User: The target is a TetR family transcriptional regulator from Sediminispirochaeta smaragdinae: MQVLKEEIRMRILHAAVESFYVDGFAKSKMKTIAEHATIPVGLVYSYYKSKKDLLDAVVMPVYRKITTLLRNESAGNNDTHYFFETEIPFLIDLLETDRKQAVILIDKCAGTKYEAAKDEFINLAKTHIKNYITSKKVTDMEVKDDLFHHMLATNLMESFFEITRHYKDAEWAKKMIALLAQYHFYGLEGL

The starting design is a 64-residue minibinder: MTEEQKAALKKLLREQYDQSLIDMEDLVSALDDAGAGVDFDEAEKIIYGIHQAFEAAINAVDDL

How does it sit?

Expert: Two binder helices meet the target. On the first, D18 hydrogen-bonds to the backbone of target V41 and G42, L21 and I22 rest against V41, and E25 and D26 engage target K31. On the second, I47, Y48 and H51 gather around target Y45, while D41 and E44 reach target S50 through K52. All structures and outcomes here are computed predictions, unchecked by experiment.

User: Would I22→W with I47→L be expected to raise or lower binding?

Expert: Lower it sharply, most likely. Binder I22 lies against target K31 and V41, and I47 against target Y45, but this candidate has no reliable pose. Tryptophan may be too bulky, though either substitution could be responsible.

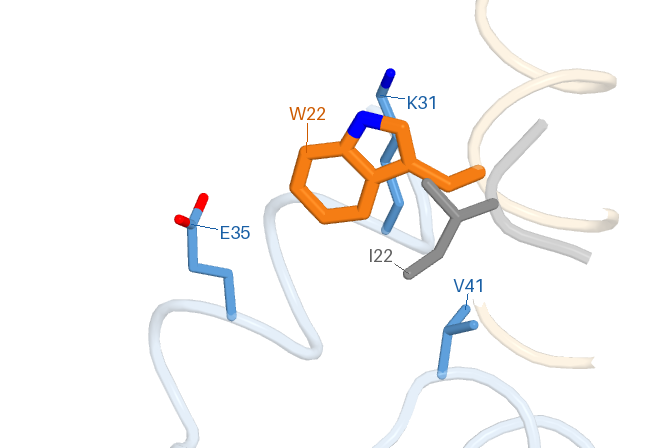
I22→W beside target K31, E35 and V41, with the old side chain gray, the new one orange and target residues blue. The close-ups each come from a single predicted structure, whose polar contacts are dashed; only those that persist from model to model count as bonds in the text.

User: Does the Y48→Q candidate bind more tightly or more loosely than the start?

Expert: More loosely, by prediction. Binder Y48 contacts target Y45 and K49, whereas with glutamine the binder's placement is uncertain. The ring probably supplies a broad surface that glutamine lacks.

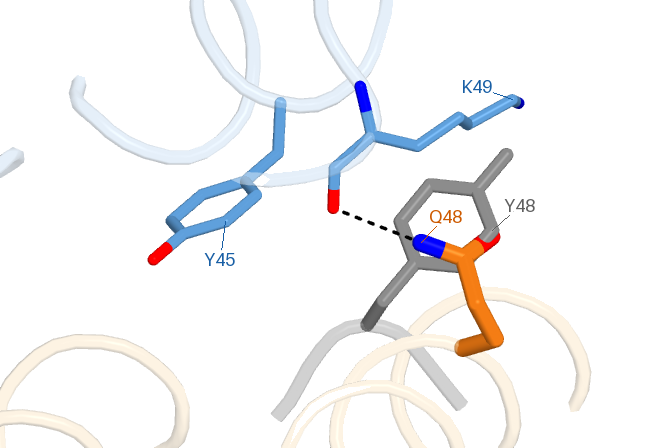
Y48→Q beside target Y45 and K49.

User: What does M24→A do to affinity?

Expert: It lowers predicted affinity. Neither side chain at this first-helix position steadily touches the target. Elsewhere, binder Y17 and L21 gain contacts while D18 and H51 lose some, so methionine may support the interface indirectly.

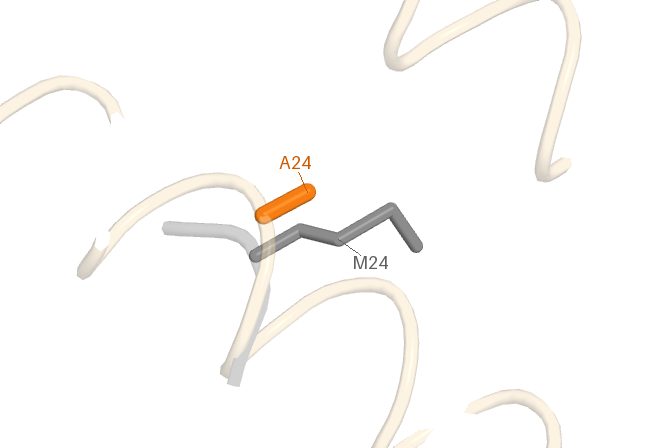
M24→A, with no target residue near enough to draw.

User: Should D33→K with H51→Y raise or lower binding?

Expert: Raise it, most likely, making this candidate the current lead. Binder position 33 has no steady contact either way. Y51 keeps histidine's packing against target G42 and Y45 and trades a hydrogen bond to S46 for packing. Binder E25 also shifts its contacts from target Y45 toward K29 and M30. The larger ring may fit better, but neither substitution is tested alone.

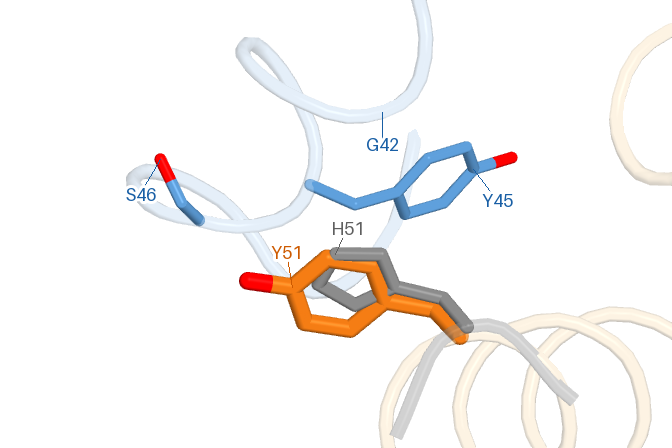
H51→Y beside target G42, Y45 and S46.

User: With I22→V and S29→E, is binding tighter or looser than the current lead's?

Expert: Looser, as modelled. Binder V22 still meets target K31 and V41, and E29 forms a salt bridge with target K29, which serine only grazes. Binder E25, however, loses its contact with K29. The acids may compete, or the smaller valine may pack less well.

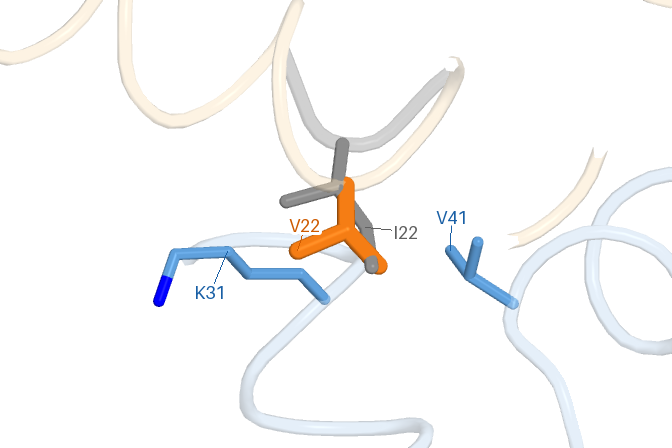
I22→V beside target K31 and V41.

User: How does E15→Q affect affinity?

Expert: Predicted affinity falls steeply. Neither residue at this first-helix position holds a target contact. Binder D18 loses its hydrogen bond to target V41, and Y51 its contact with target G42, but these changes hardly explain so large a drop.

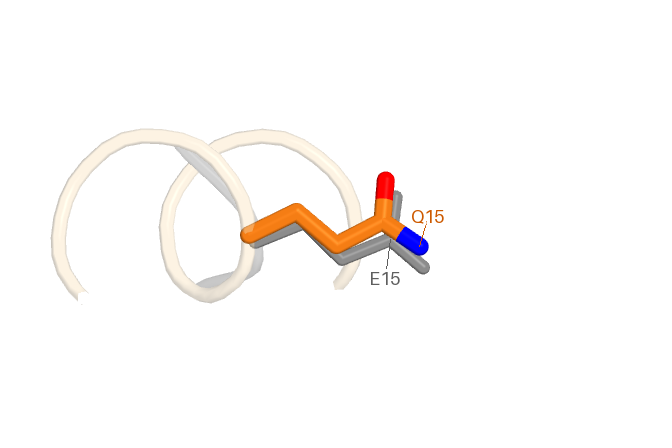
E15→Q, with no target residue close enough to show.

User: Would E25→L with S29→A be expected to strengthen or weaken binding?

Expert: Weaken it greatly, most likely, with no dependable pose. Binder E25 hydrogen-bonds to the backbone of target M30 and K31, which leucine's side chain cannot do. Since S29 only brushes target K29, losing E25 is the likelier cause, though that is not isolated.

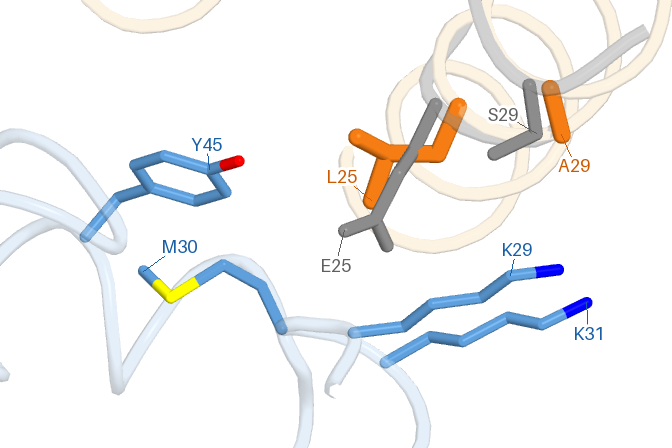
E25→L and S29→A overlaid on the earlier design's pose, beside target K29, M30, K31 and Y45.

User: Does a candidate with D18→E and D41→R bind more tightly or more loosely?

Expert: Far more loosely, by prediction, and its placement is unresolved. Binder D18 bonds to the backbone of target V41 and G42, where the longer glutamate may overshoot. Binder D41 pairs with target K52, which arginine would tend to repel. Either could matter.

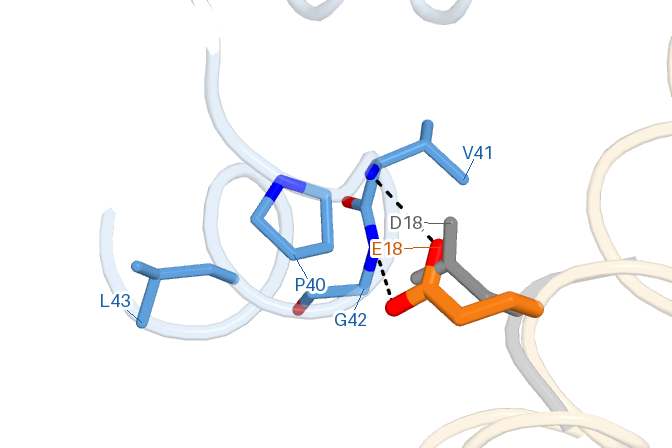
D18→E beside target P40, V41, G42 and L43.

User: What does D18→V alone do to affinity?

Expert: It greatly lowers computed affinity, leaving no trustworthy pose. Aspartate nestles against target P40 and V41 and accepts backbone hydrogen bonds at the start of a target helix. Valine's nonpolar side chain cannot, which plausibly explains the loss.

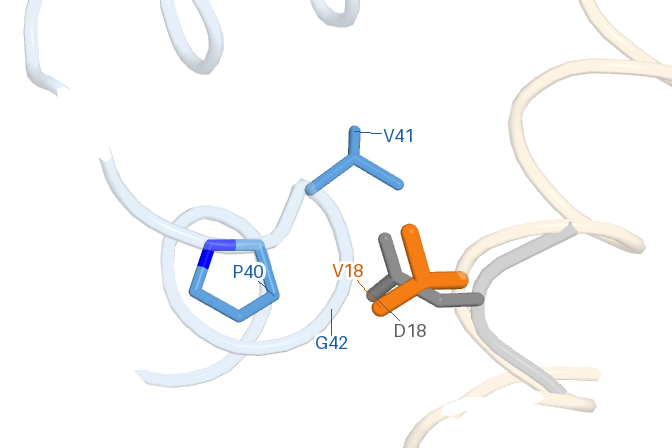
D18→V overlaid on the earlier design's pose, beside target P40, V41 and G42.

User: Relative to the current lead, should Y51→R raise or lower binding?

Expert: Lower it substantially, most likely. Arginine touches target S46 and bonds to the backbone of Y45, but gives up the ring's packing against G42 and Y45. Binder D18 and E44 lose backbone hydrogen bonds too. This patch seems to prefer a ring to a flexible, charged chain.

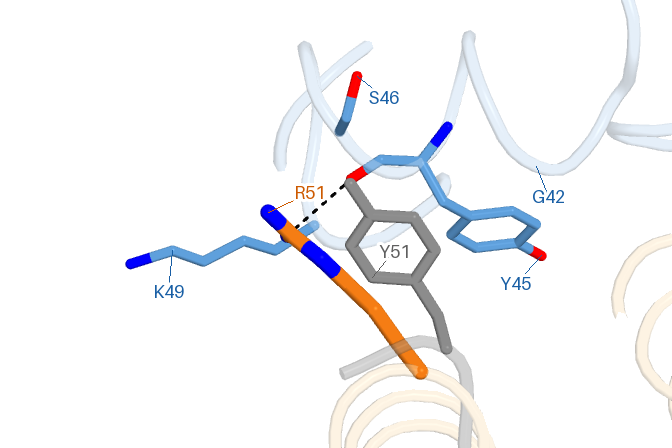
Y51→R beside target G42, Y45, S46 and K49.

User: Is binding tighter or looser with F40→L?

Expert: Tighter, as modelled, so this becomes the current lead. Neither residue at this second-helix position steadily contacts the target, but binder D26 gains a salt bridge to target K29. Leucine may subtly alter how the helices settle together.

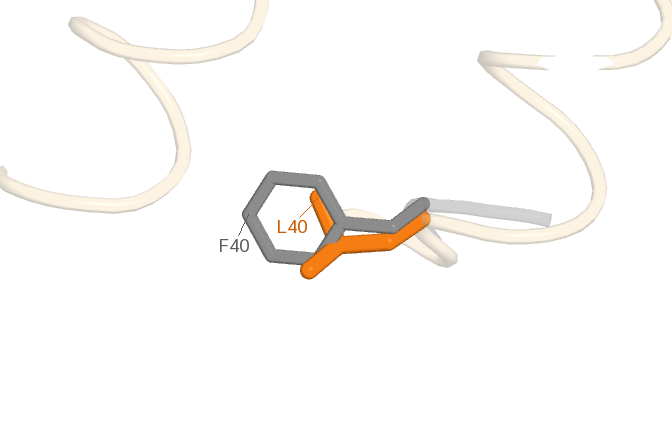
F40→L, with no target residue within drawing range.

User: What does M24→A do to affinity with L40 in place?

Expert: It again lowers predicted affinity. Position 24 still has no steady target contact, and unchanged contacts elsewhere offer no explanation. Methionine may help the binder's own packing.

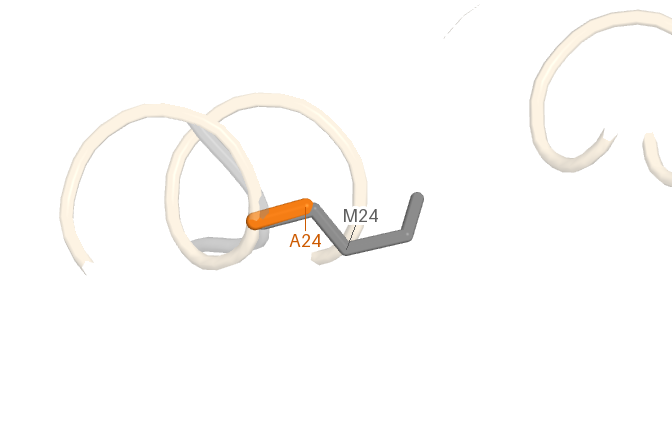
M24→A, with no target residue near enough to show.

User: Would E3→P with Y17→R be expected to raise or lower binding?

Expert: Raise it, most likely, and both join the current lead. Binder position 3 stays out of steady contact, while R17 rests against target G42, unlike the tyrosine. Binder L21 gains target Y45, and E44 gains packing and a backbone hydrogen bond with target K52, although D18 loses target P40 and its bond to V41. Neither substitution can take sole credit.

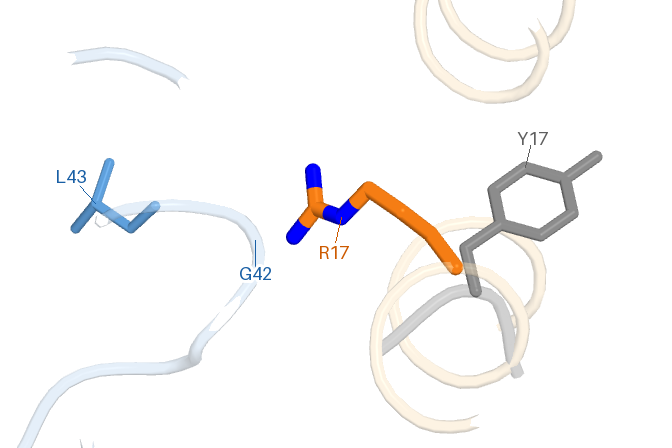
Y17→R beside target G42 and L43.

User: Does the Q5→E candidate bind more tightly or more loosely?

Expert: Neither; it is predicted to bind about as well, so Q5 stays. Both residues, early in the first helix, lack lasting target contacts.

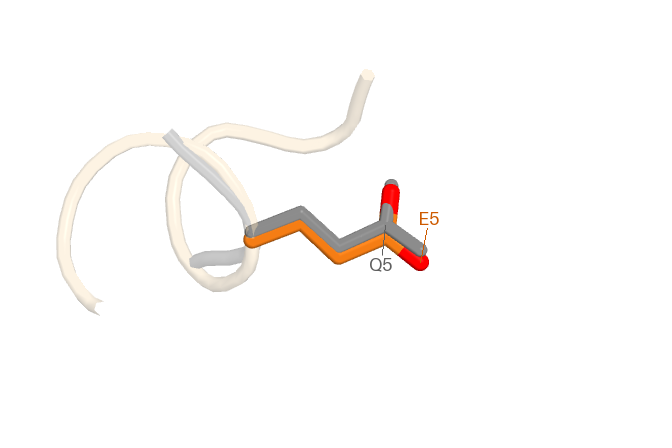
Q5→E, with no target residue close enough to draw.

User: What do E15→Q and Q52→E together do to affinity?

Expert: Nothing meaningful; predicted affinity holds steady and the current lead stands. Neither binder position steadily touches the target before or after. Q52→E or the intervening substitutions might offset the earlier cost of E15→Q, but the contacts do not say.

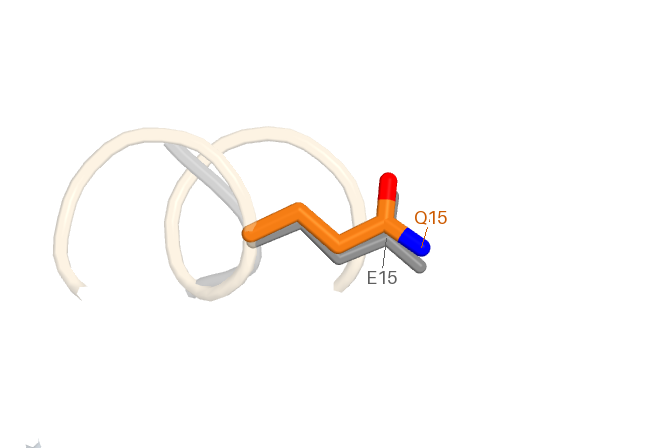
E15→Q, with no target residue within drawing range.

User: Which design is best overall?

Expert: The one carrying E3→P, Y17→R, D33→K, F40→L and H51→Y. It is predicted to bind far better than the start, with a confidently modelled interface: MTPEQKAALKKLLREQRDQSLIDMEDLVSALDKAGAGVDLDEAEKIIYGIYQAFEAAINAVDDL

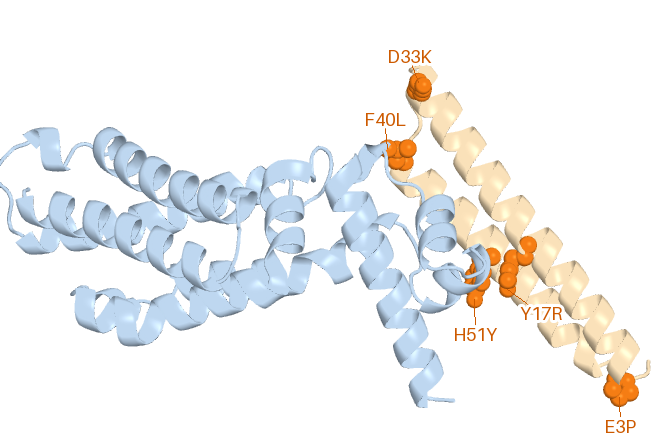
The final complex, with the target pale blue, the binder pale orange and side chains that differ from the start as orange spheres.

User: What does this target want from a binder?

Expert: The predictions favor acidic side chains around a nonpolar and aromatic center. Binder D18, E25 and E44 accept hydrogen bonds from the target's backbone, while D26 pairs with target K29 and K31, and D41 with target K52. Aliphatic L21, I22 and I47 cover target V41 and Y45. Rings suit binder positions 48 and 51, against target K49 and the G42, Y45 and S46 patch respectively, with binder R17 also meeting G42. Away from direct contact, binder M24 and L40 are preferred.

They disfavor valine at binder position 18 and replacing those rings with flexible polar chains. Paired substitutions also suggest caution about resizing I22, making E25 nonpolar or reversing the charge of D41, and an added salt bridge does not guarantee better predicted binding.